# Designing a minibinder against a DUF2000 protein

The target is a DUF2000 domain-containing protein from Bacteroidota.

Target sequence: MTYSNKIALIVRNDLLDWQKLNVASFLASAVAIEFPEVHGKPFVNASGSQYLPFVKHPVLVYQADDESQLKRAYARARERNLRIGIYTEPLFATKNEEENHIEIAKCTDDEQPLVGLVMYGDNKAVNKALDGLKFHP

Starting binder sequence: SEDDENLTIEELAQKVEAAYEAVLKQAPPGALSAIEKIFAKLMKLALDGNADEEEFDKLIEQLAEAADGVPPRAYAELELNLYSLFDRVQAEN

Computed backbone of the complex, before any changes:
């Protein structure tokens, strides 16, 4: 199945493994929370038991070598009015949602200390924002 | 870190070809002829400095449909590199 919209995640490749997992988990969740059209159906096993669904779109995970590559994709996504989620370095040390809001509110667009980015929108627009990035291994 | 903006058109075309070979390796046998025909048209347009972007977009949609049985990661790599090549050639012309 092909979709007109694409989910693309970008994670800094210089993070620790747990940080990368945390970033990807929260950013993929952000897309699922905001866009009901990406929801899959609950799974049913041979016993009739159900499991939580997936998002039905592929979740494509790219890497950024440094802050410059990540900020380039961020700027391009904003220019194209794509829907975006961000993860910033201070969020690794926050204790709750309120503290997350405080940290993000401290910075303007250009000042965000990005470690991760998710974008959702038209396939072509997402591709243009991703230009030059590689899949995360 | 290496940035695709520093690559030559020849190097970008090589990346497209590599992604294309990965798609062919993973495509259902019944899809190969369609993928090959559409890819040839896309490469011709991507290397044409005066190509119509709407025509390129339509061919990309046809490629995506023909490649439905290809794993999403392999297909996404091909699509991304095709747009990178197209955009670079148009920008330099």
């Amino acid at each position: 199945m092909t979709y007109s919209n694409k989910i693309a995640l970008i994670v800094r490749n210089d993070l620790l493994d747990w940080q990368k997992l945390n970033v990807a988990s929260f950013l993929a969740s952000a897309v699922a929370i905001e866009f009901p059209e990406v929801h899959g159906k609950p799974f049913v096993n041979a016993s009739g038991s159900q499991y939580l669904p997936f998002v039905k779109h592929p979740v494509l995970v790219y890497q950024a070598d440094d802050e410059s590559q990540l900020k380039r994709a961020y700027a391009r996504a904003r220019e194209r009015n794509l829907r975006i989620g961000i993860y910033t370095e201070p969020l690794f040390a926050t204790k709750n949602e309120e503290e997350n809001h405080i940290e993000i509110a401290k910075c303007t667009d250009d000042e965000q200390p990005l470690v991760g980015l998710v974008m959702y929108g038209d396939n072509k627009a997402v591709n243009k924002a991703l230009d030059g990035l590689k899949f995360h291994p | 870190s290496e940035d695709d903006e520093n690559l030559t058109i020849e190097e970008l075309a090589q990346k497209v070809e590599a992604a294309y070979e990965a798609v062919l390796k993973q495509a259902p046998p019944g899809a190969l002829s369609a993928i090959e025909k559409i890819f040839a048209k896309l490469m011709k347009l991507a290397l044409d400095g005066n190509a119509d972007e709407e025509e390129f977009d339509k061919l990309i949609e046809q490629l995506a449909e023909a490649a439905d049985g290809v794993p999403p990661r392999a297909y996404a790599e091909l699509e991304l590199n095709l747009y990178s090549l197209f955009d670079r050639v148009q920008a330099e012309n």

All structures and shifts in binding described here are computed predictions, not measurements.

## Mutant 1

In binder helix 4, E79 forms a salt bridge with target K6 and hydrogen-bonds to target N127, while D87 pairs with target K128. What do E79I and D87Q do to target engagement?

Engagement is predicted to weaken, so the starting design remains the parent sequence. No reliable bound structure emerges. Losing two acids that face lysines is a plausible cause, though their contributions cannot be separated.

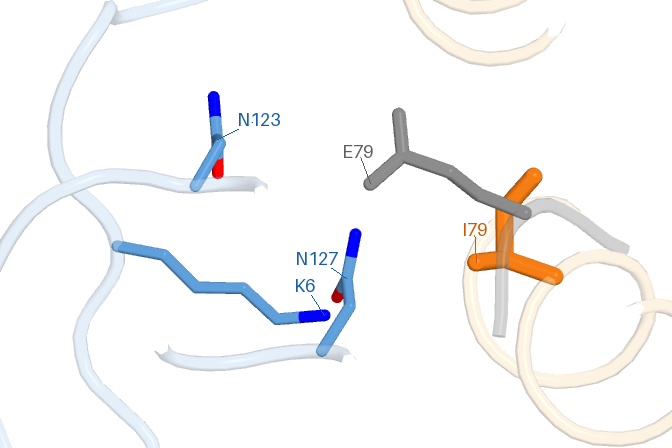
E79I near target K6, N123 and N127, with the old side chain gray, the new one orange and target residues blue. In every panel, a dashed line is a polar contact in that particular model; the description keeps to bonds found in a majority of the models.

## Mutant 2

Binder loop residue D3 forms a salt bridge with target R72, while K37, in binder helix 2, has no stable partner. True or false: D3S with K37S makes a weaker binder?

False: predicted binding strengthens, and this becomes the parent sequence. S3 only grazes target Q69 and G132, but binder S1, E2 and E5 gain contacts with target Q63, K134 and R72, respectively. The loop may settle more favorably, though neither change is tested alone.

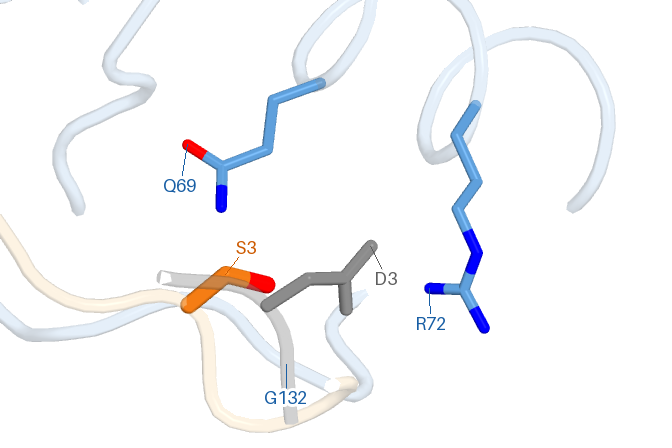
D3S near target Q69, R72 and G132.

## Mutant 3

A64, in binder helix 3, brushes target T2, and binder D87 lies against target K128 in a salt bridge. After A64I and D87V, is the target bound more or less avidly?

Far less avidly, the prediction says, and both changes are dropped. The binder cannot be placed with confidence. Valine cannot pair with lysine, and isoleucine may crowd the target, so either could contribute.

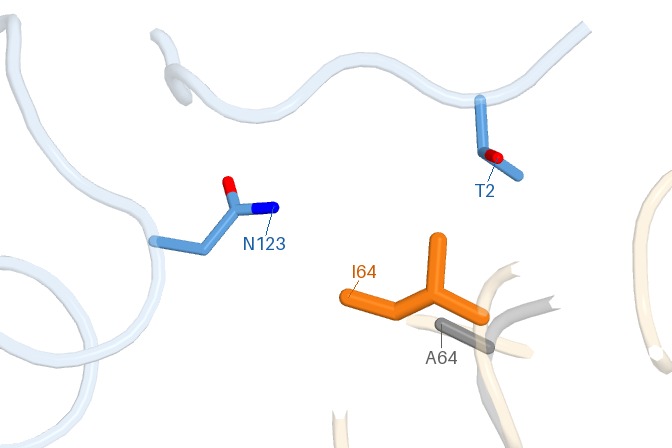
A64I near target T2 and N123.

## Mutant 4

A76, in binder helix 4, rests against target L60. Should A76Q bind worse than the parent sequence?

Yes, it is expected to bind much worse and is discarded. There is no trustworthy structure to inspect, but a long, polar glutamine probably fits poorly where a methyl group meets a hydrophobic surface.

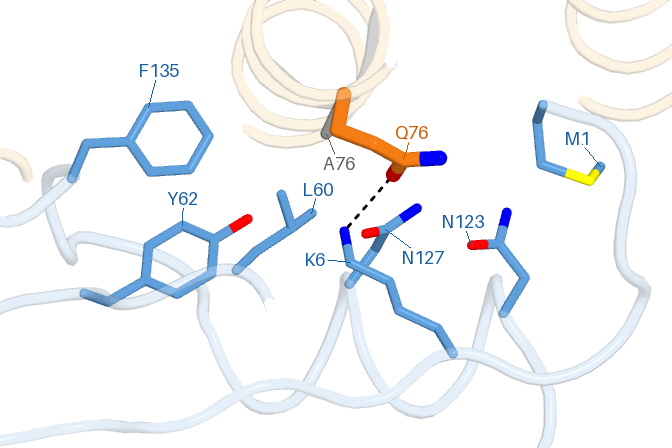
A76Q amid target residues including K6, L60, Y62 and F135.

## Mutant 5

In the binder's N-terminal loop, E2 makes a backbone hydrogen bond with target K134, and D4 lies against target G132. Will the target be bound less tightly after E2K and D4Y?

No, modelled binding is much tighter, and both changes are kept. K2 has no lasting contact, whereas Y4 covers target D131 and G132 and hydrogen-bonds to D131. Binder S1, E5 and D68 lose contacts. An aromatic ring can lie close over glycine, which may outweigh those losses, although K2 could also contribute.

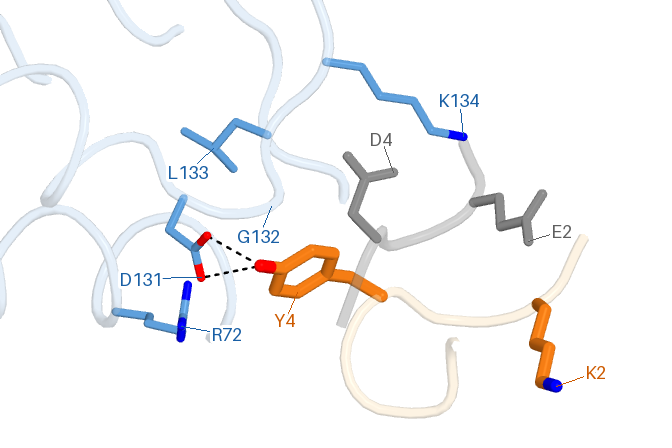
D4Y and E2K with target R72 and D131 through K134.

## Mutant 6

R73, in binder helix 4, leans on target F135 and hydrogen-bonds to the backbone of target H136. Is the binder improved by R73Y?

It appears not: predicted binding worsens sharply, so arginine stays. Y73 contacts target L60 and F135 and bonds to the backbone of target V59, but the H136 bond disappears, as does binder E79's bond to target N123. Arginine's reach and positive charge may better suit the target's C-terminal end.

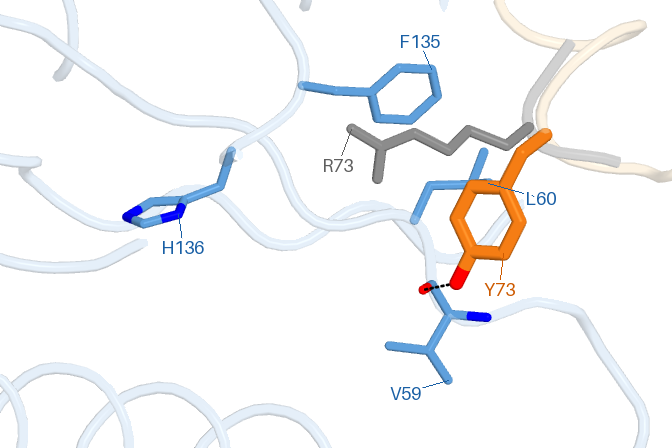
R73Y near target V59, L60, F135 and H136.

## Mutant 7

Binder loop residue D68 touches target M1 and hydrogen-bonds to its backbone, while binder A76 meets target L60. What consequence do D68E and A76L have for engagement?

Predicted engagement is far weaker, and the parent sequence stands. No dependable complex is obtained. Leucine is hydrophobic but, like glutamine, much larger than alanine, which makes crowding at position 76 a suspect.

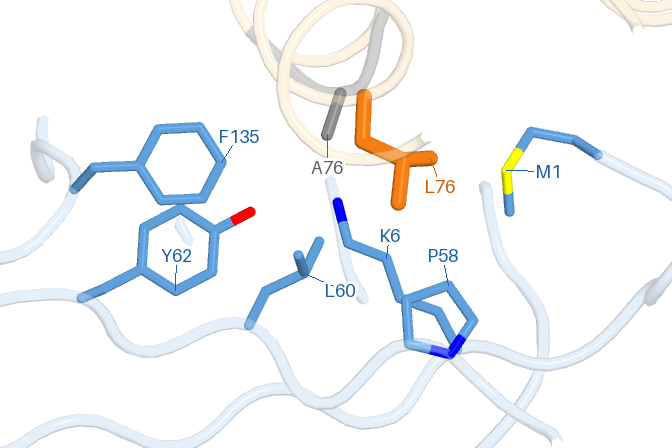
A76L amid target residues including P58, L60, Y62 and F135.

## Mutant 8

Binder D68, bonded to the backbone of target M1, now changes alone. Is it true that D68E weakens binding?

No, computed binding barely shifts, and D68 is retained. E68 gives up the hydrogen bond but rests against target M1 and T2. This tolerance points to A76L as the main problem in the previous mutant.

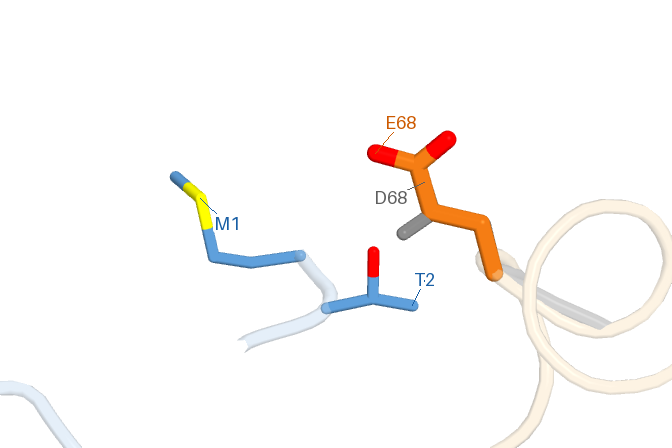
D68E near target M1 and T2.

## Mutant 9

N81, in binder helix 4, makes no consistent contact with the target. Does N81R make binding more or less avid?

Much more avid, by prediction, giving a new parent sequence. R81 hydrogen-bonds to the backbone of target L133, probably spanning a gap that asparagine cannot. Binder Y4 shifts from target D131 to K134, binder S1 bonds to that lysine, and binder E5 settles against target R72 again. Binder E77 loses contact with target F135.

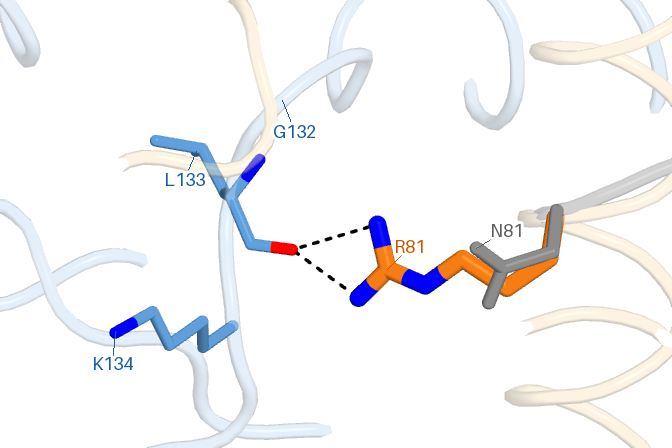
N81R near target G132, L133 and K134.

## Mutant 10

S84, in binder helix 4, hydrogen-bonds to target D131. Would the S84T mutant bind worse than the parent sequence?

Yes, its predicted binding is worse, so serine stays. T84 keeps the bond, binder E77 regains target F135, and binder R88 gains a salt bridge with target D131. These contacts do not explain the decline.

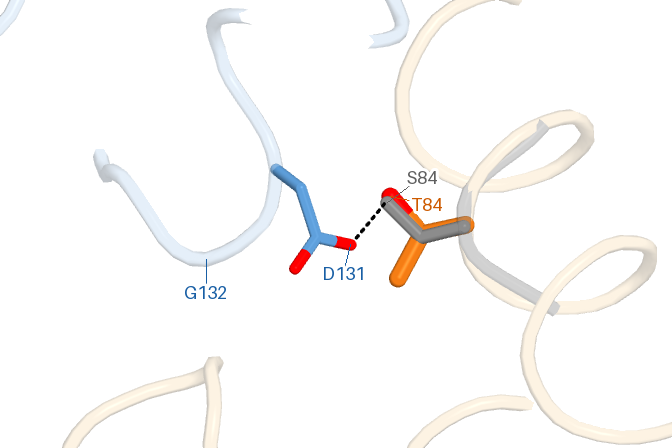
S84T near target D131 and G132.

## Mutant 11

Binder E79 now hydrogen-bonds to target N123 and N127, and binder R81 to the backbone of target L133. Will E79Q with R81M loosen the hold on the target?

Yes, the modelled hold is far looser, and neither change is kept. Q79 touches and bonds to target N127 but loses N123, while M81 finds no stable partner. Methionine cannot replace arginine's hydrogen bond, and glutamine lacks glutamate's charge, so both may matter.

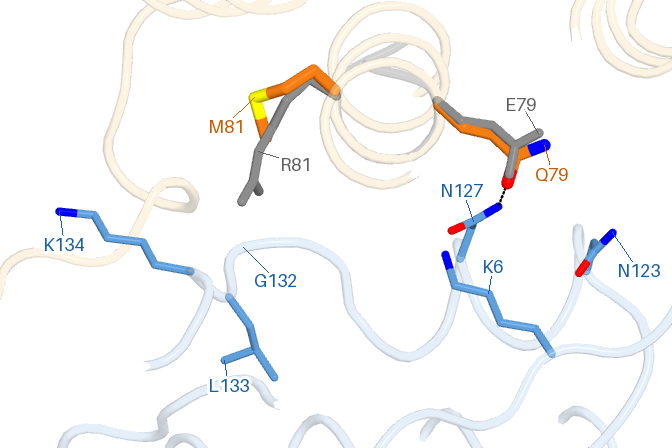
E79Q and R81M with target residues including N123, N127 and L133.

## Mutant 12

In binder helix 4, D87 pairs with target K128, while its neighbor R88 has no regular partner. Do D87H and R88N improve the binder?

Apparently not: computed binding falls steeply, and the mutant is set aside. Its bound position is uncertain. Every replacement of D87 so far accompanies a decline, suggesting that its salt bridge matters, though each comes with another change.

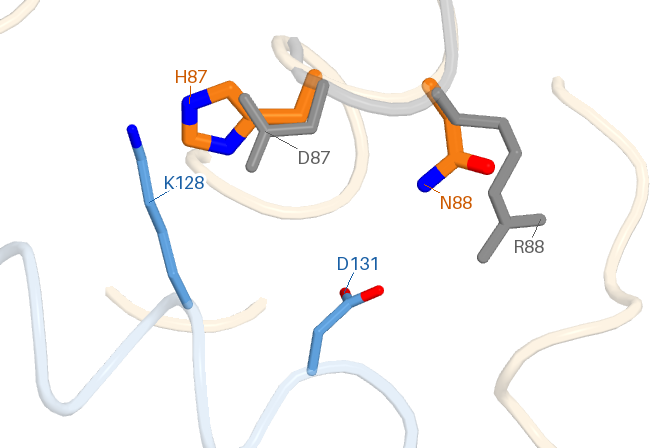
D87H and R88N near target K128 and D131.

## Mutant 13

Binder Y4 lies across target G132 and K134. How is Y4T likely to affect engagement?

Much weaker engagement is expected, so tyrosine stays. T4 still touches target G132 and adds a hydrogen bond to its backbone, but loses target K134. The ring's broad surface seems to be worth more than that bond.

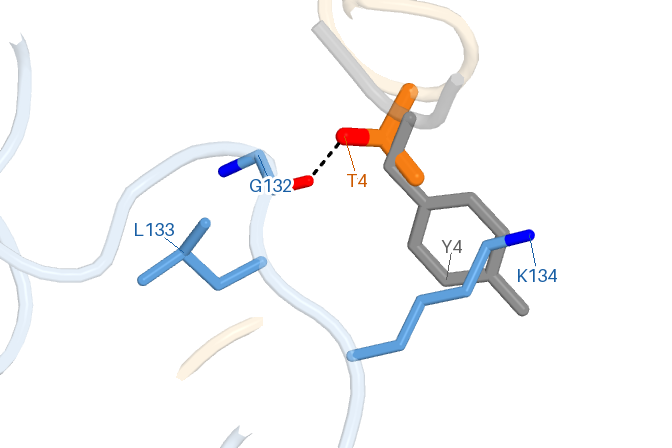
Y4T near target G132, L133 and K134.

## Mutant 14

D57, in binder helix 3, sits against target K124 in a salt bridge, and binder R88 lacks a steady contact. True or false: D57Y with R88Q weakens binding?

True, according to the prediction, and the parent sequence is unchanged. Y57 touches target K124 and hydrogen-bonds to target K128, but binder E53 loses its salt bridges to both. Disrupted charge pairing is a likely cause, though R88Q cannot be excluded.

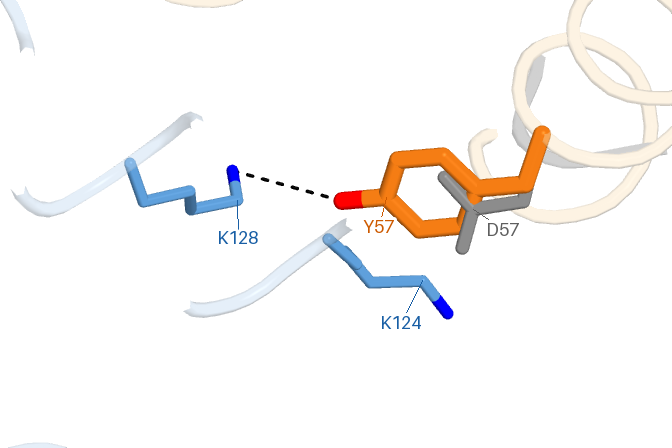
D57Y near target K124 and K128.

## Mutant 15

Binder Y4 covers target G132 and K134, and binder E79 bonds to target N123 and N127. After Y4F and E79A, is binding more or less avid?

Far less avid in the model, so both are dropped. F4 preserves the ring's contacts, whereas A79 scarcely reaches target N127. The lost glutamate bonds are the likelier cause, although tyrosine's hydroxyl could also count.

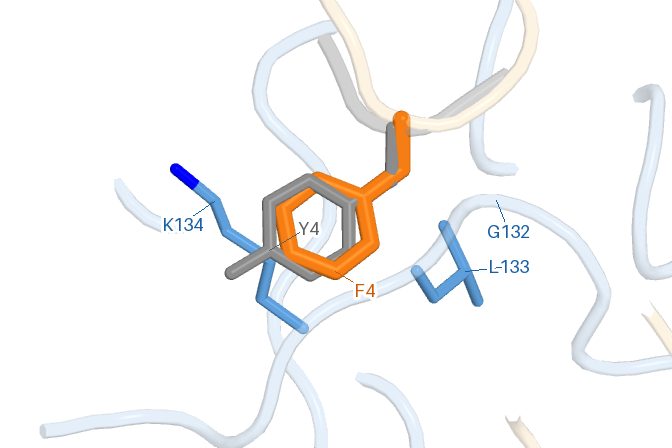
Y4F near target G132, L133 and K134.

## Mutant 16

Binder Y4 meets target G132 and K134, while binder R73 engages target F135 and H136. Should Y4E with R73L bind worse than the parent sequence?

Yes, predicted binding is much worse, and the mutant is rejected. No convincing bound arrangement is found. Losing the ring and losing arginine's hydrogen bond may both hurt, in line with the earlier single changes at these positions.

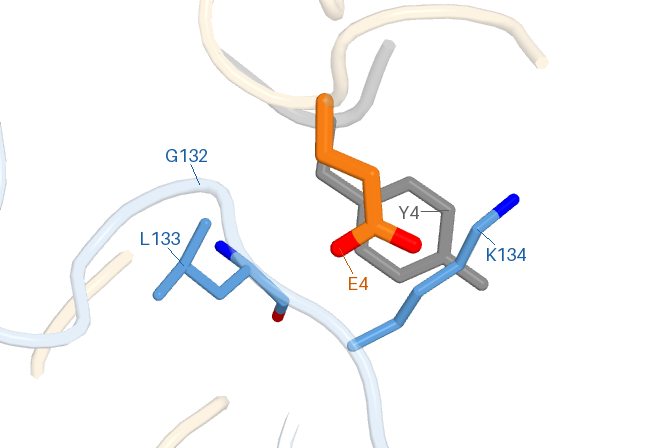
Y4E near target G132, L133 and K134.

## Mutant 17

Binder D57 pairs with target K124, and binder R81 bonds to the backbone of target L133. Is the target held less tightly after D57S and R81D?

Yes, far less tightly by computation, so neither carries forward. S57 only skims target K124, D81 has no persistent contact, and binder Y4 slips off target K134. Both new side chains probably lack the reach and charge their sites favor.

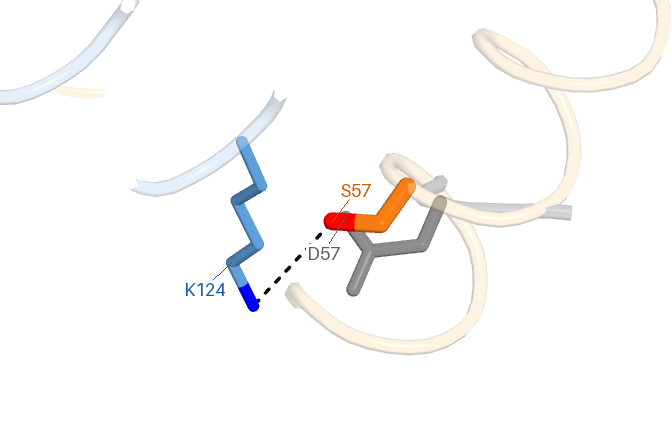
D57S near target K124.

## Mutant 18

Y83, in binder helix 4, lies along target K124 and N127. Does Y83N improve the binder?

It seems not: modelled binding worsens, and tyrosine is retained. N83 makes only glancing contact with those residues, suggesting that a small amide cannot cover the target helix as the ring does.

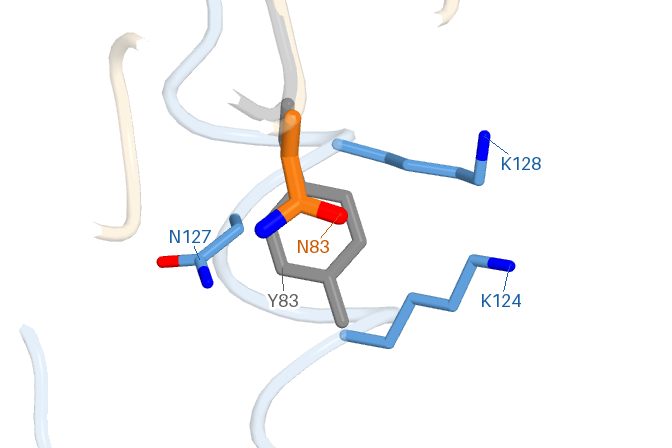
Y83N near target K124, N127 and K128.

## What this target wants

The best design carries E2K, D3S, D4Y, K37S and N81R. Its interface is modelled with confidence, and it is predicted to bind far better than the start.

Final binder sequence: SKSYENLTIEELAQKVEAAYEAVLKQAPPGALSAIESIFAKLMKLALDGNADEEEFDKLIEQLAEAADGVPPRAYAELELRLYSLFDRVQAEN

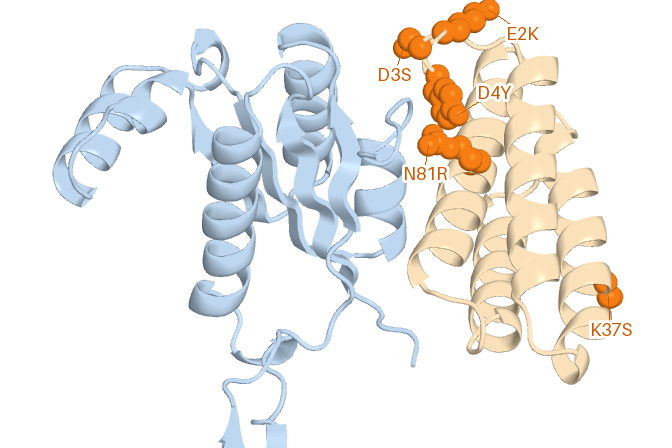
The final complex, with the target pale blue, the binder pale orange and side chains that differ from the start as orange spheres.

Binder helix 4 carries most of the interface. The predictions favor a small alanine at 76 against target L60, flanked by binder P72 on target P58 and binder L80 on target Y62, N127 and L130, though neither flanking position is varied. They also favor arginines at 73 and 81 to reach the target backbone, tyrosine at 83 against the target helix, and serine at 84 beside target D131. In the binder's N-terminal loop, they favor an aromatic ring at 4 over target G132 and K134.

Acids appear preferable at binder positions 53, 57 and 87, facing target K124 and K128, and at 79, facing target N123 and N127, although that evidence comes from contacts and paired changes. The predictions argue against removing those acids, enlarging A76, branching S84, shrinking Y4 or Y83, or replacing R73 or R81.